The starting design was a 66-residue minibinder set against a Caldimonas protein, the transposase IS204/IS1001/IS1096/IS1165 zinc-finger domain-containing protein.

Target sequence: MAMNASTTPAPGALPIIVETVHERGRSLRIAGRAEDCAPSCGHCGPGTRMVRHGLFTRQVRDLPQDGRPTWLAVRVTRWRCARCGHTAMPALTGIPGRRRMTQRLMAWLVDAAATRCAAQLARETGLDEKTVREVLGTARRPAAGA

Starting binder sequence: SILEVMAKNAGPYEVVIKMLFIRKLRKLKKQGKSEKEIEEYLYANAKEMAIAKEDIKEIVKALFSE

Predicted complex (target, then binder):
Amino acid sequence: MAMNASTTPAPGALPIIVETVHERGRSLRIAGRAEDCAPSCGHCGPGTRMVRHGLFTRQVRDLPQDGRPTWLAVRVTRWRCARCGHTAMPALTGIPGRRRMTQRLMAWLVDAAATRCAAQLARETGLDEKTVREVLGTARRPAAGA
Amino acid sequence: SILEVMAKNAGPYEVVIKMLFIRKLRKLKKQGKSEKEIEEYLYANAKEMAIAKEDIKEIVKALFSE
Repeated sequence: MAMNASTTPAPGALPIIVETVHERGRSLRIAGRAEDCAPSCGHCGPGTRMVRHGLFTRQVRDLPQDGRPTWLAVRVTRWRCARCGHTAMPALTGIPGRRRMTQRLMAWLVDAAATRCAAQLARETGLDEKTVREVLGTARRPAAGA
Repeated sequence: SILEVMAKNAGPYEVVIKMLFIRKLRKLKKQGKSEKEIEEYLYANAKEMAIAKEDIKEIVKALFSE
């Protein structure tokens, strides 16, 4: 079975404007900036004015491309509430705020686990096997102790 | 062009991914793969690359006309 033929999800519209692409060994390294929207303030709620408050870079794994592990380095705007001063993380479609991988990569792992073990998935994605097991364990949350 | 066929309505990230795939197709051609072999490769990857199956023959023609 071809590695690319059965399990890669359809490309999603990640909110990334690509600036550079580098091939390093078998890896793809993609750097860009986020197409992001001002988040809501968690304290004051929606509609409160948010102002840009610096930049930071997120390191995120995405689906492999032609068998090559893919790394994204995404520059993201930090926002601050003009009313209360709390900072907020922007919502990036398809990139969960506390994860170092795209939603589509996580979904792909869960689906592929029906027919592949964690070690095989790690080889295909370039992820550490522990990371794969953590994703799969989270998907089985109700039985995490069993 | 090959990119125009493959990247209809694609966002900027997806355009880059498709450009890299086209580089792979050109590499296969340089390695001596036939039109039929590349057509089969395209069918095998069409879902993953969001390539309409009806566009595959056009893509092969464009590749071998370069």

The binder lay with its second helix against the target. Its Y13 sat among target L14, I16, V18, I30 and L72 and formed a hydrogen bond with target D62. Binder E14 rested against target A13, binder V16 against target V18, binder I17 against target Q65, and binder L20 against target V21 and L28. Farther along, binder R23 and K24 formed salt bridges with target E23 and D66, respectively. All structures and binding effects described here were computed, and none was measured in an experiment.

The first variant carried E14W, in helix 2, and predicted affinity fell. The glutamate had lain against target A13, whereas the tryptophan variant could not be placed reliably. A bulky indole may have suited this target loop poorly, but there were no dependable contacts to confirm it. The starting sequence remained the working design.

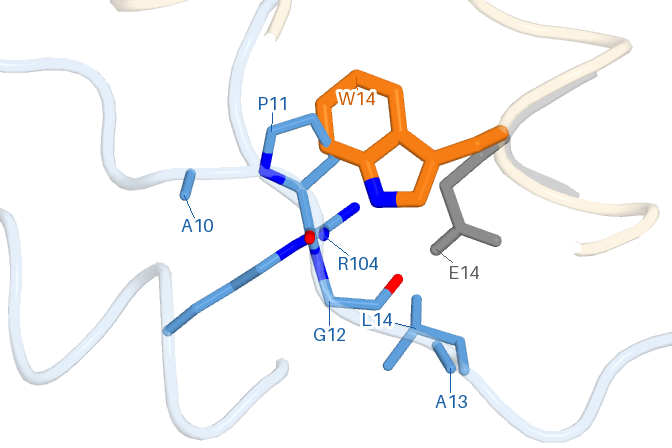
E14W, overlaid on the earlier design's pose near target A13, L14 and R104, with the old side chain in gray, the new one in orange and target residues in blue. Here and below, any dashes link polar atoms that lie close in one sampled model; the text counts only contacts that most of the models share.

F21Q, also in helix 2, raised predicted affinity. The phenylalanine had found no consistent partner, while the glutamine formed a hydrogen bond with target Q65. An amide can both donate and accept hydrogen bonds, which probably made it a better neighbor for this polar residue. The binder also shifted, and its I17 lost contact with target Q65, so the new bond may not have been the whole explanation. F21Q was carried forward.

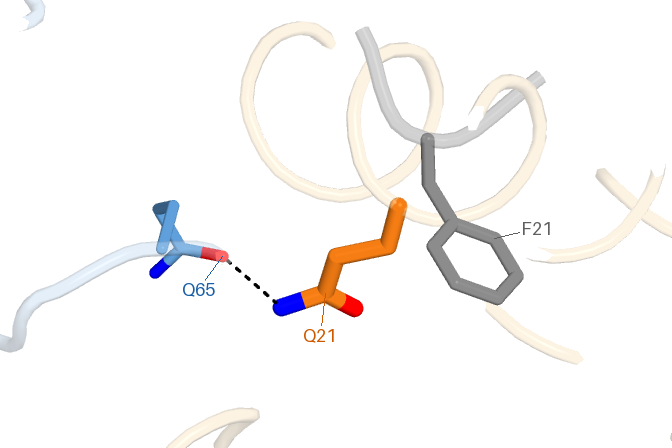
F21Q beside target Q65.

With A50L, in the loop after helix 3, predicted affinity rose sharply. The alanine had touched target P11; the leucine instead lay against target L63 and R104. Its longer, branched side chain plausibly covered nonpolar surface that a methyl group could not reach, since even arginine has a hydrocarbon stem. Elsewhere, binder E14 gained contact with target A13 and a hydrogen bond to the backbone of target L14, binder I17 returned to target Q65, and binder R23 no longer sat near the like charge of target R68. The substitution joined the working design.

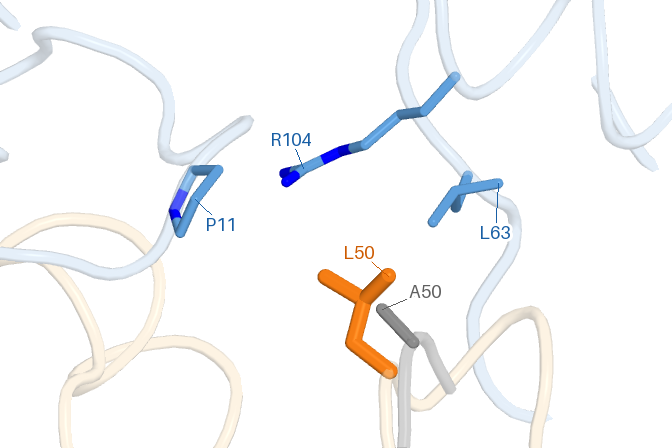
A50L with target P11, L63 and R104.

The next variant combined I17L/K27E/E48T, and its predicted affinity rose. In helix 3, binder E48 had leaned on target W108 and hydrogen-bonded to it. Threonine gave up that bond but kept the contact, retained a backbone hydrogen bond to target Q65, and added contact with target P64. In helix 2, binder L17 only grazed target I30, D62, Q65 and R104, where isoleucine had rested on Q65, and position 27 had no lasting contact in either form. A compact, methyl-bearing threonine against the proline and indole rings was a plausible source of the gain, although no variant isolated it. All three substitutions were kept.

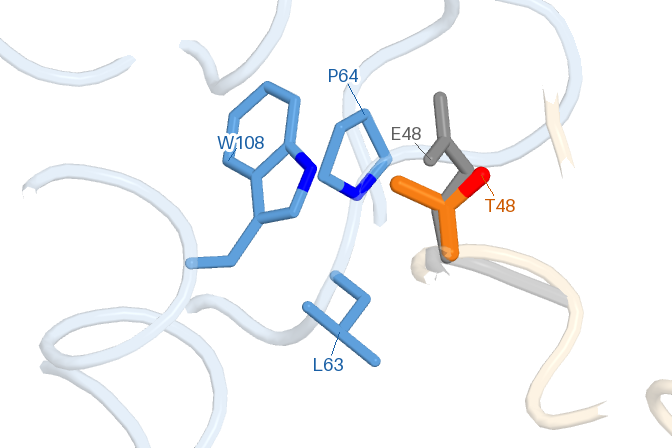
E48T near target L63, P64 and W108.

K47H, in helix 3, left predicted affinity about the same. The lysine's salt bridge with target D111 gave way to a histidine lying against target W108 and D111. Ring contact may have compensated for the lost charge pair, or the pair may have contributed little. The working design retained K47.

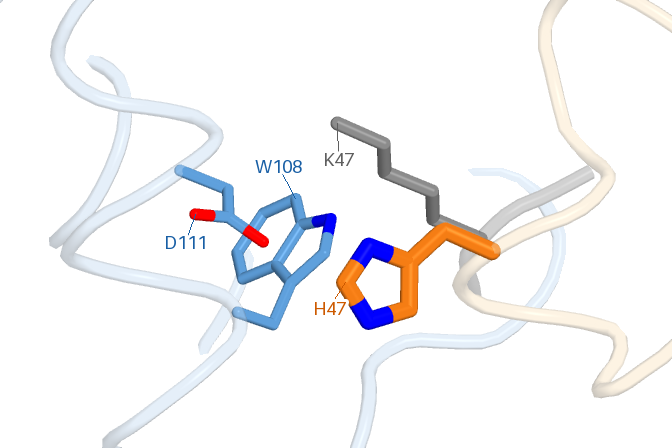
K47H alongside target W108 and D111.

For A10L/K24L/K47L, predicted affinity fell. Binder position 10, in a loop, made no stable contact before or after. Leucine at binder position 24 still touched target D66 but could not form a salt bridge, and leucine at 47 exchanged the bridge to target D111 for contact with target W108. Removing positive charges opposite both aspartates was a likely cost, though the effects of the three substitutions could not be separated. The variant was set aside.

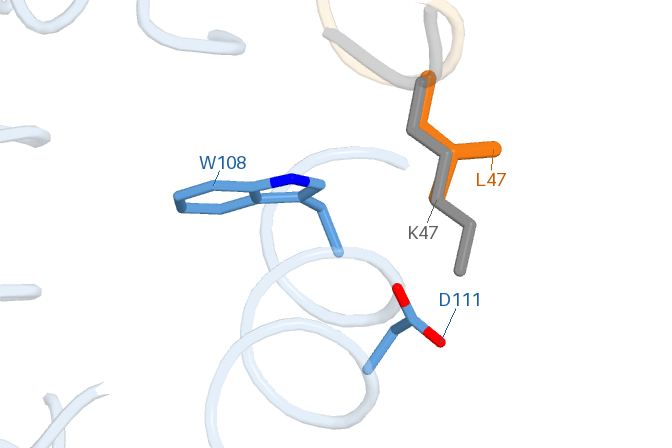
K47L with target W108 and D111.

Enlarging the binder's loop residue through L50F lowered predicted affinity. Phenylalanine preserved the leucine's contacts with target L63 and R104 and also reached target P11, so the contacts alone did not explain the fall. Perhaps a flat, rigid ring fitted less comfortably than a branched aliphatic chain. Touching more of the target was no guarantee of improvement, and L50 stayed.

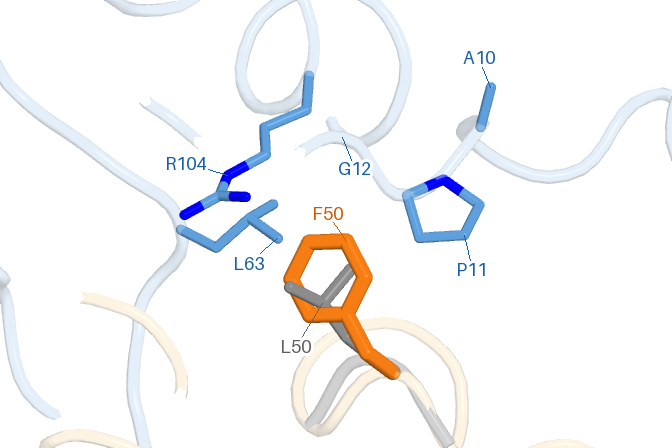
L50F among target A10, P11, G12, L63 and R104.

Y41K/T48E/L50A brought a steep fall in predicted affinity. In helix 3, binder K41 replaced the tyrosine's hydrogen bond to target D66 with a salt bridge. Binder E48, however, only skimmed target L63 through G67 and W108, and A50 had no dependable hold where leucine had met target L63 and R104. Binder L17 gained contact with target Q65, while binder P12 lost contact with target I17. Because alanine and leucine had already been compared directly at position 50, that reversal probably accounted for much of the loss. None of these changes was retained.

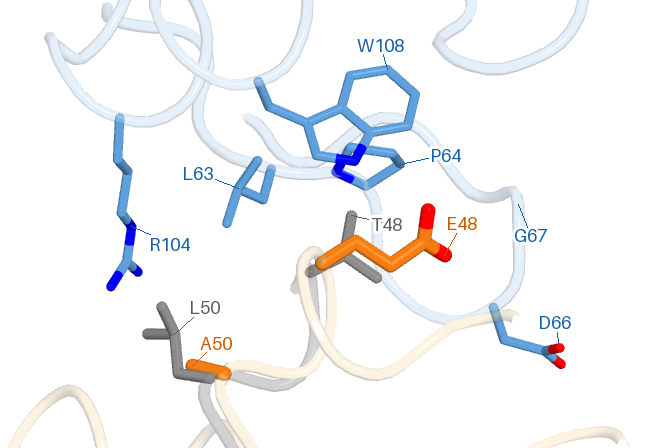
T48E and L50A near target L63, P64, R104 and W108.

After E54K, in helix 4, predicted affinity was essentially unchanged. Neither side chain engaged the target consistently, which was presumably why even a reversal of charge was tolerated. The working design kept E54.

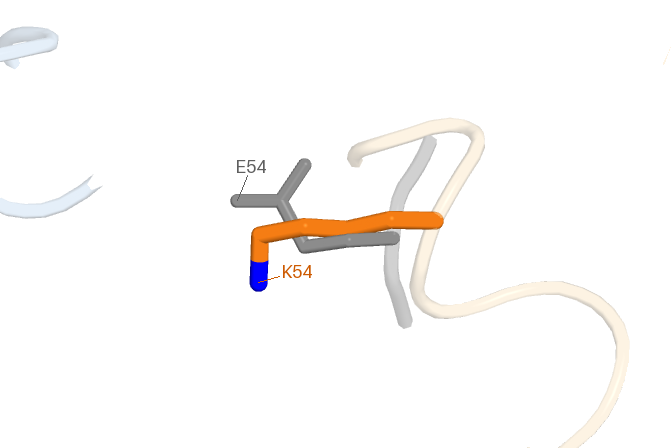
E54K, with no target residue near enough to be drawn.

The variant K47G/T48G/L50D lowered predicted affinity greatly. Binder position 47 lost its salt bridge to target D111, position 48 lost its firm seat on target P64 and W108 and its backbone bond to Q65, and D50 merely brushed target L63. Binder P12 also parted from target I17. Glycine offers no side chain for packing and tends to loosen helices, while aspartate put a charge beside a nonpolar target residue. Any of these could have contributed, and the variant was dropped.

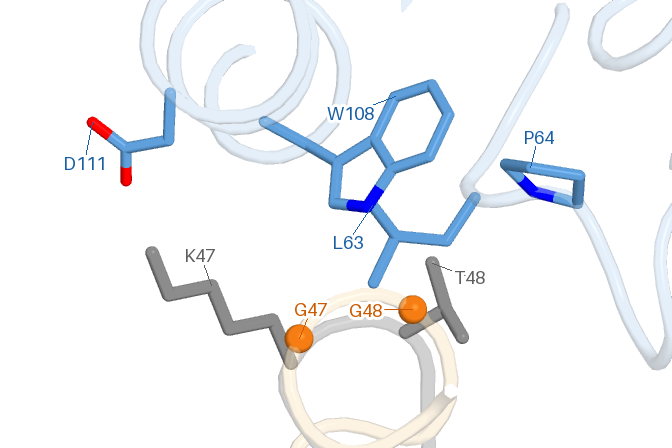
T48G and K47G with target L63, P64, W108 and D111.

In helix 2, Q21R/R23W/K24I caused a large fall in predicted affinity. Binder R21 made only glancing contact with target Q65 in place of the hydrogen bond. Binder W23 lost the salt bridge to target E23 and found no steady replacement, and I24 touched target D66 without pairing with its charge. The binder shifted, bringing its L3 against target V21, H22 and E23 and taking its L20 off target L28. The new contacts apparently did not make up for the lost polar ones, though no single substitution could be blamed. The working design stood.

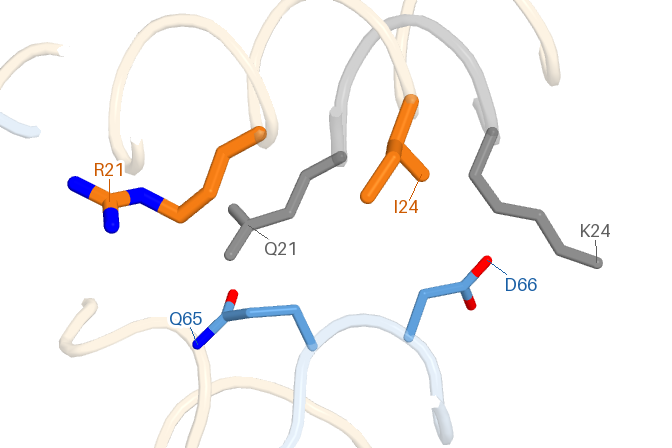
K24I and Q21R beside target Q65 and D66.

With N9H/R23K/K24R, predicted affinity held about level. Binder H9, in a loop, grazed target A10 much as the asparagine had. Binder K23 lost the salt bridge to target E23 but also escaped the nearby positive charge of target R68, and binder R24 preserved both the contact and the salt bridge with target D66. The substitutions were not adopted.

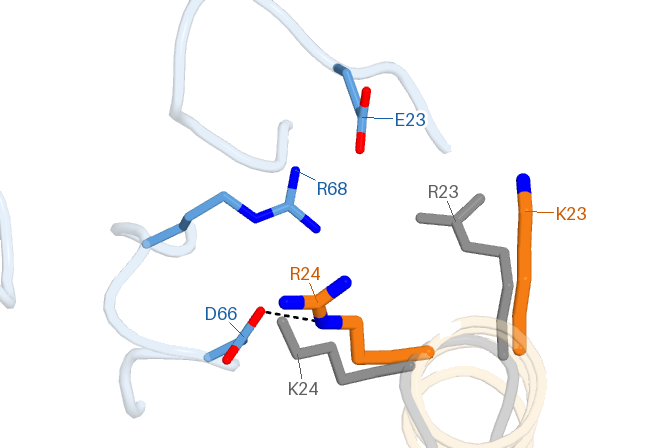
K24R and R23K near target E23, D66 and R68.

R23K on its own made no appreciable difference to predicted affinity. The lysine had no regular partner, and binder L20 gained contact with target V21. The arginine had been close to both an attractive charge, target E23, and a repulsive one, target R68, so giving up both may have cost little overall. R23 remained in the working design.

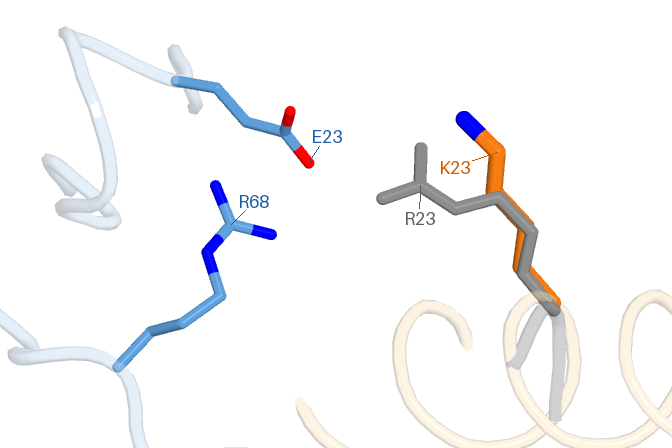
R23K with target E23 and R68.

K24R alone likewise left predicted affinity about where it was. Arginine kept the salt bridge to target D66, though not the lysine's close packing against it. This suggested that the charge mattered more than the exact shape of the side chain carrying it. K24 was retained.

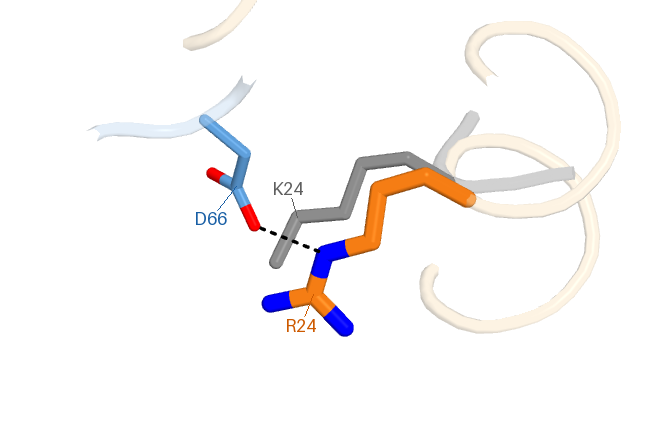
K24R opposite target D66.

When L20Q was introduced into helix 2, predicted affinity scarcely moved. Glutamine lay against target L28 as leucine had, although binder P12 lost contact with target I17. The glutamine's methylene groups may have supplied enough nonpolar surface for this site. The working design kept L20.

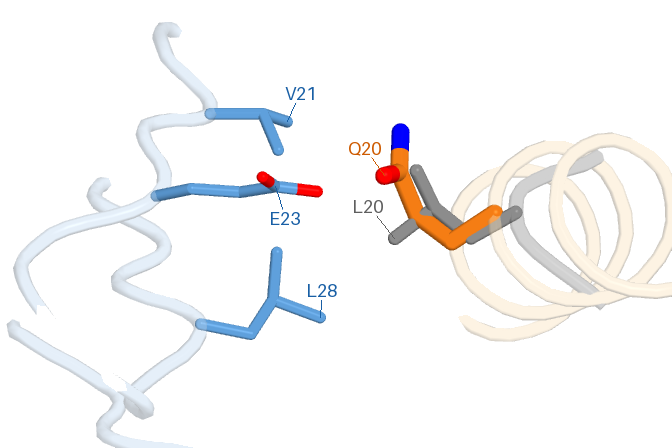
L20Q near target V21, E23 and L28.

E14L sent predicted affinity down sharply. In the working design, binder E14 rested against target A13 and R104, formed a salt bridge with that arginine, and hydrogen-bonded to the backbone of target L14. A leucine side chain could make neither polar interaction and established no stable contact. Its neighbors loosened too: binder P12 left target I17, and binder Y13 no longer packed against target D62. Together with the earlier fall for tryptophan, this suggested that the carboxylate helped seat this end of helix 2 in a way that hydrophobic bulk could not. E14 stayed.

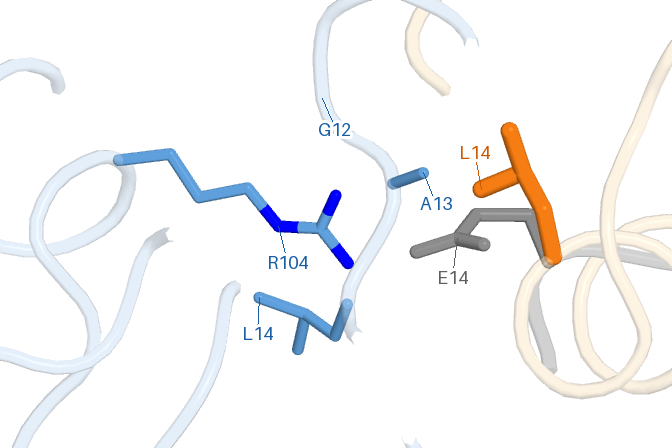
E14L with target G12, A13, L14 and R104.

R23L left predicted affinity roughly unaltered. Leucine made no persistent contact, losing both the salt bridge to target E23 and the proximity to target R68. As with lysine, the result implied that the arginine's net contribution was small. The substitution was not carried forward.

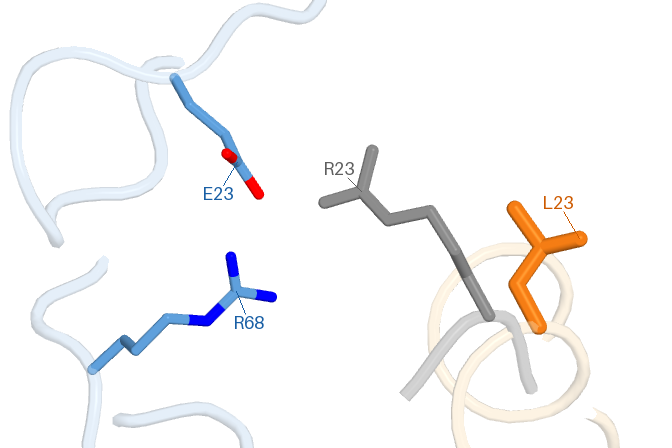
R23L beside target E23 and R68.

The best design overall carried I17L/F21Q/K27E/E48T/A50L. Its predicted affinity was far above that of the starting design, and its interface was modelled with confidence.

Final binder sequence: SILEVMAKNAGPYEVVLKMLQIRKLRELKKQGKSEKEIEEYLYANAKTMLIAKEDIKEIVKALFSE

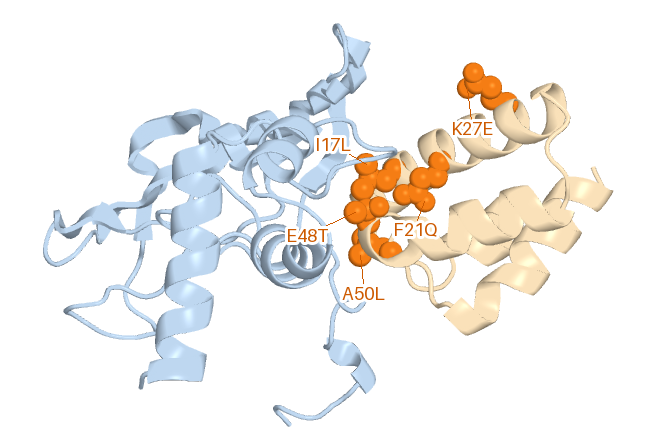
The whole final complex, with the target in pale blue, the binder in pale orange and the side chains that differ from the start as orange spheres.

Taken together, the predictions favored a binder that held this target through both helix 2 and the end of helix 3 with its adjoining loop. The clearest preferences were for glutamate at binder position 14, facing target R104 and the L14 backbone; glutamine at 21, hydrogen-bonding to target Q65; and leucine at 50, against target L63 and R104, where alanine appeared too small and phenylalanine less well shaped. Threonine at 48, against target P64 and W108, was supported only in combination with other changes. Binder Y13 occupied a broad hydrophobic patch and bonded to target D62, but it was never varied. Either lysine or arginine served at binder position 24, opposite target D66, while positions 20, 23, 47 and 54 tolerated the single substitutions tried.

The predictions disfavored hydrophobic replacements for binder E14, combinations that stripped away the polar partners of target Q65, D66 and D111, and combinations that put glycine or acidic residues at binder positions 48 and 50. They favored a well-fitted aliphatic side chain beside target L63, with hydrogen-bonding or complementary charged groups facing the polar residues around it.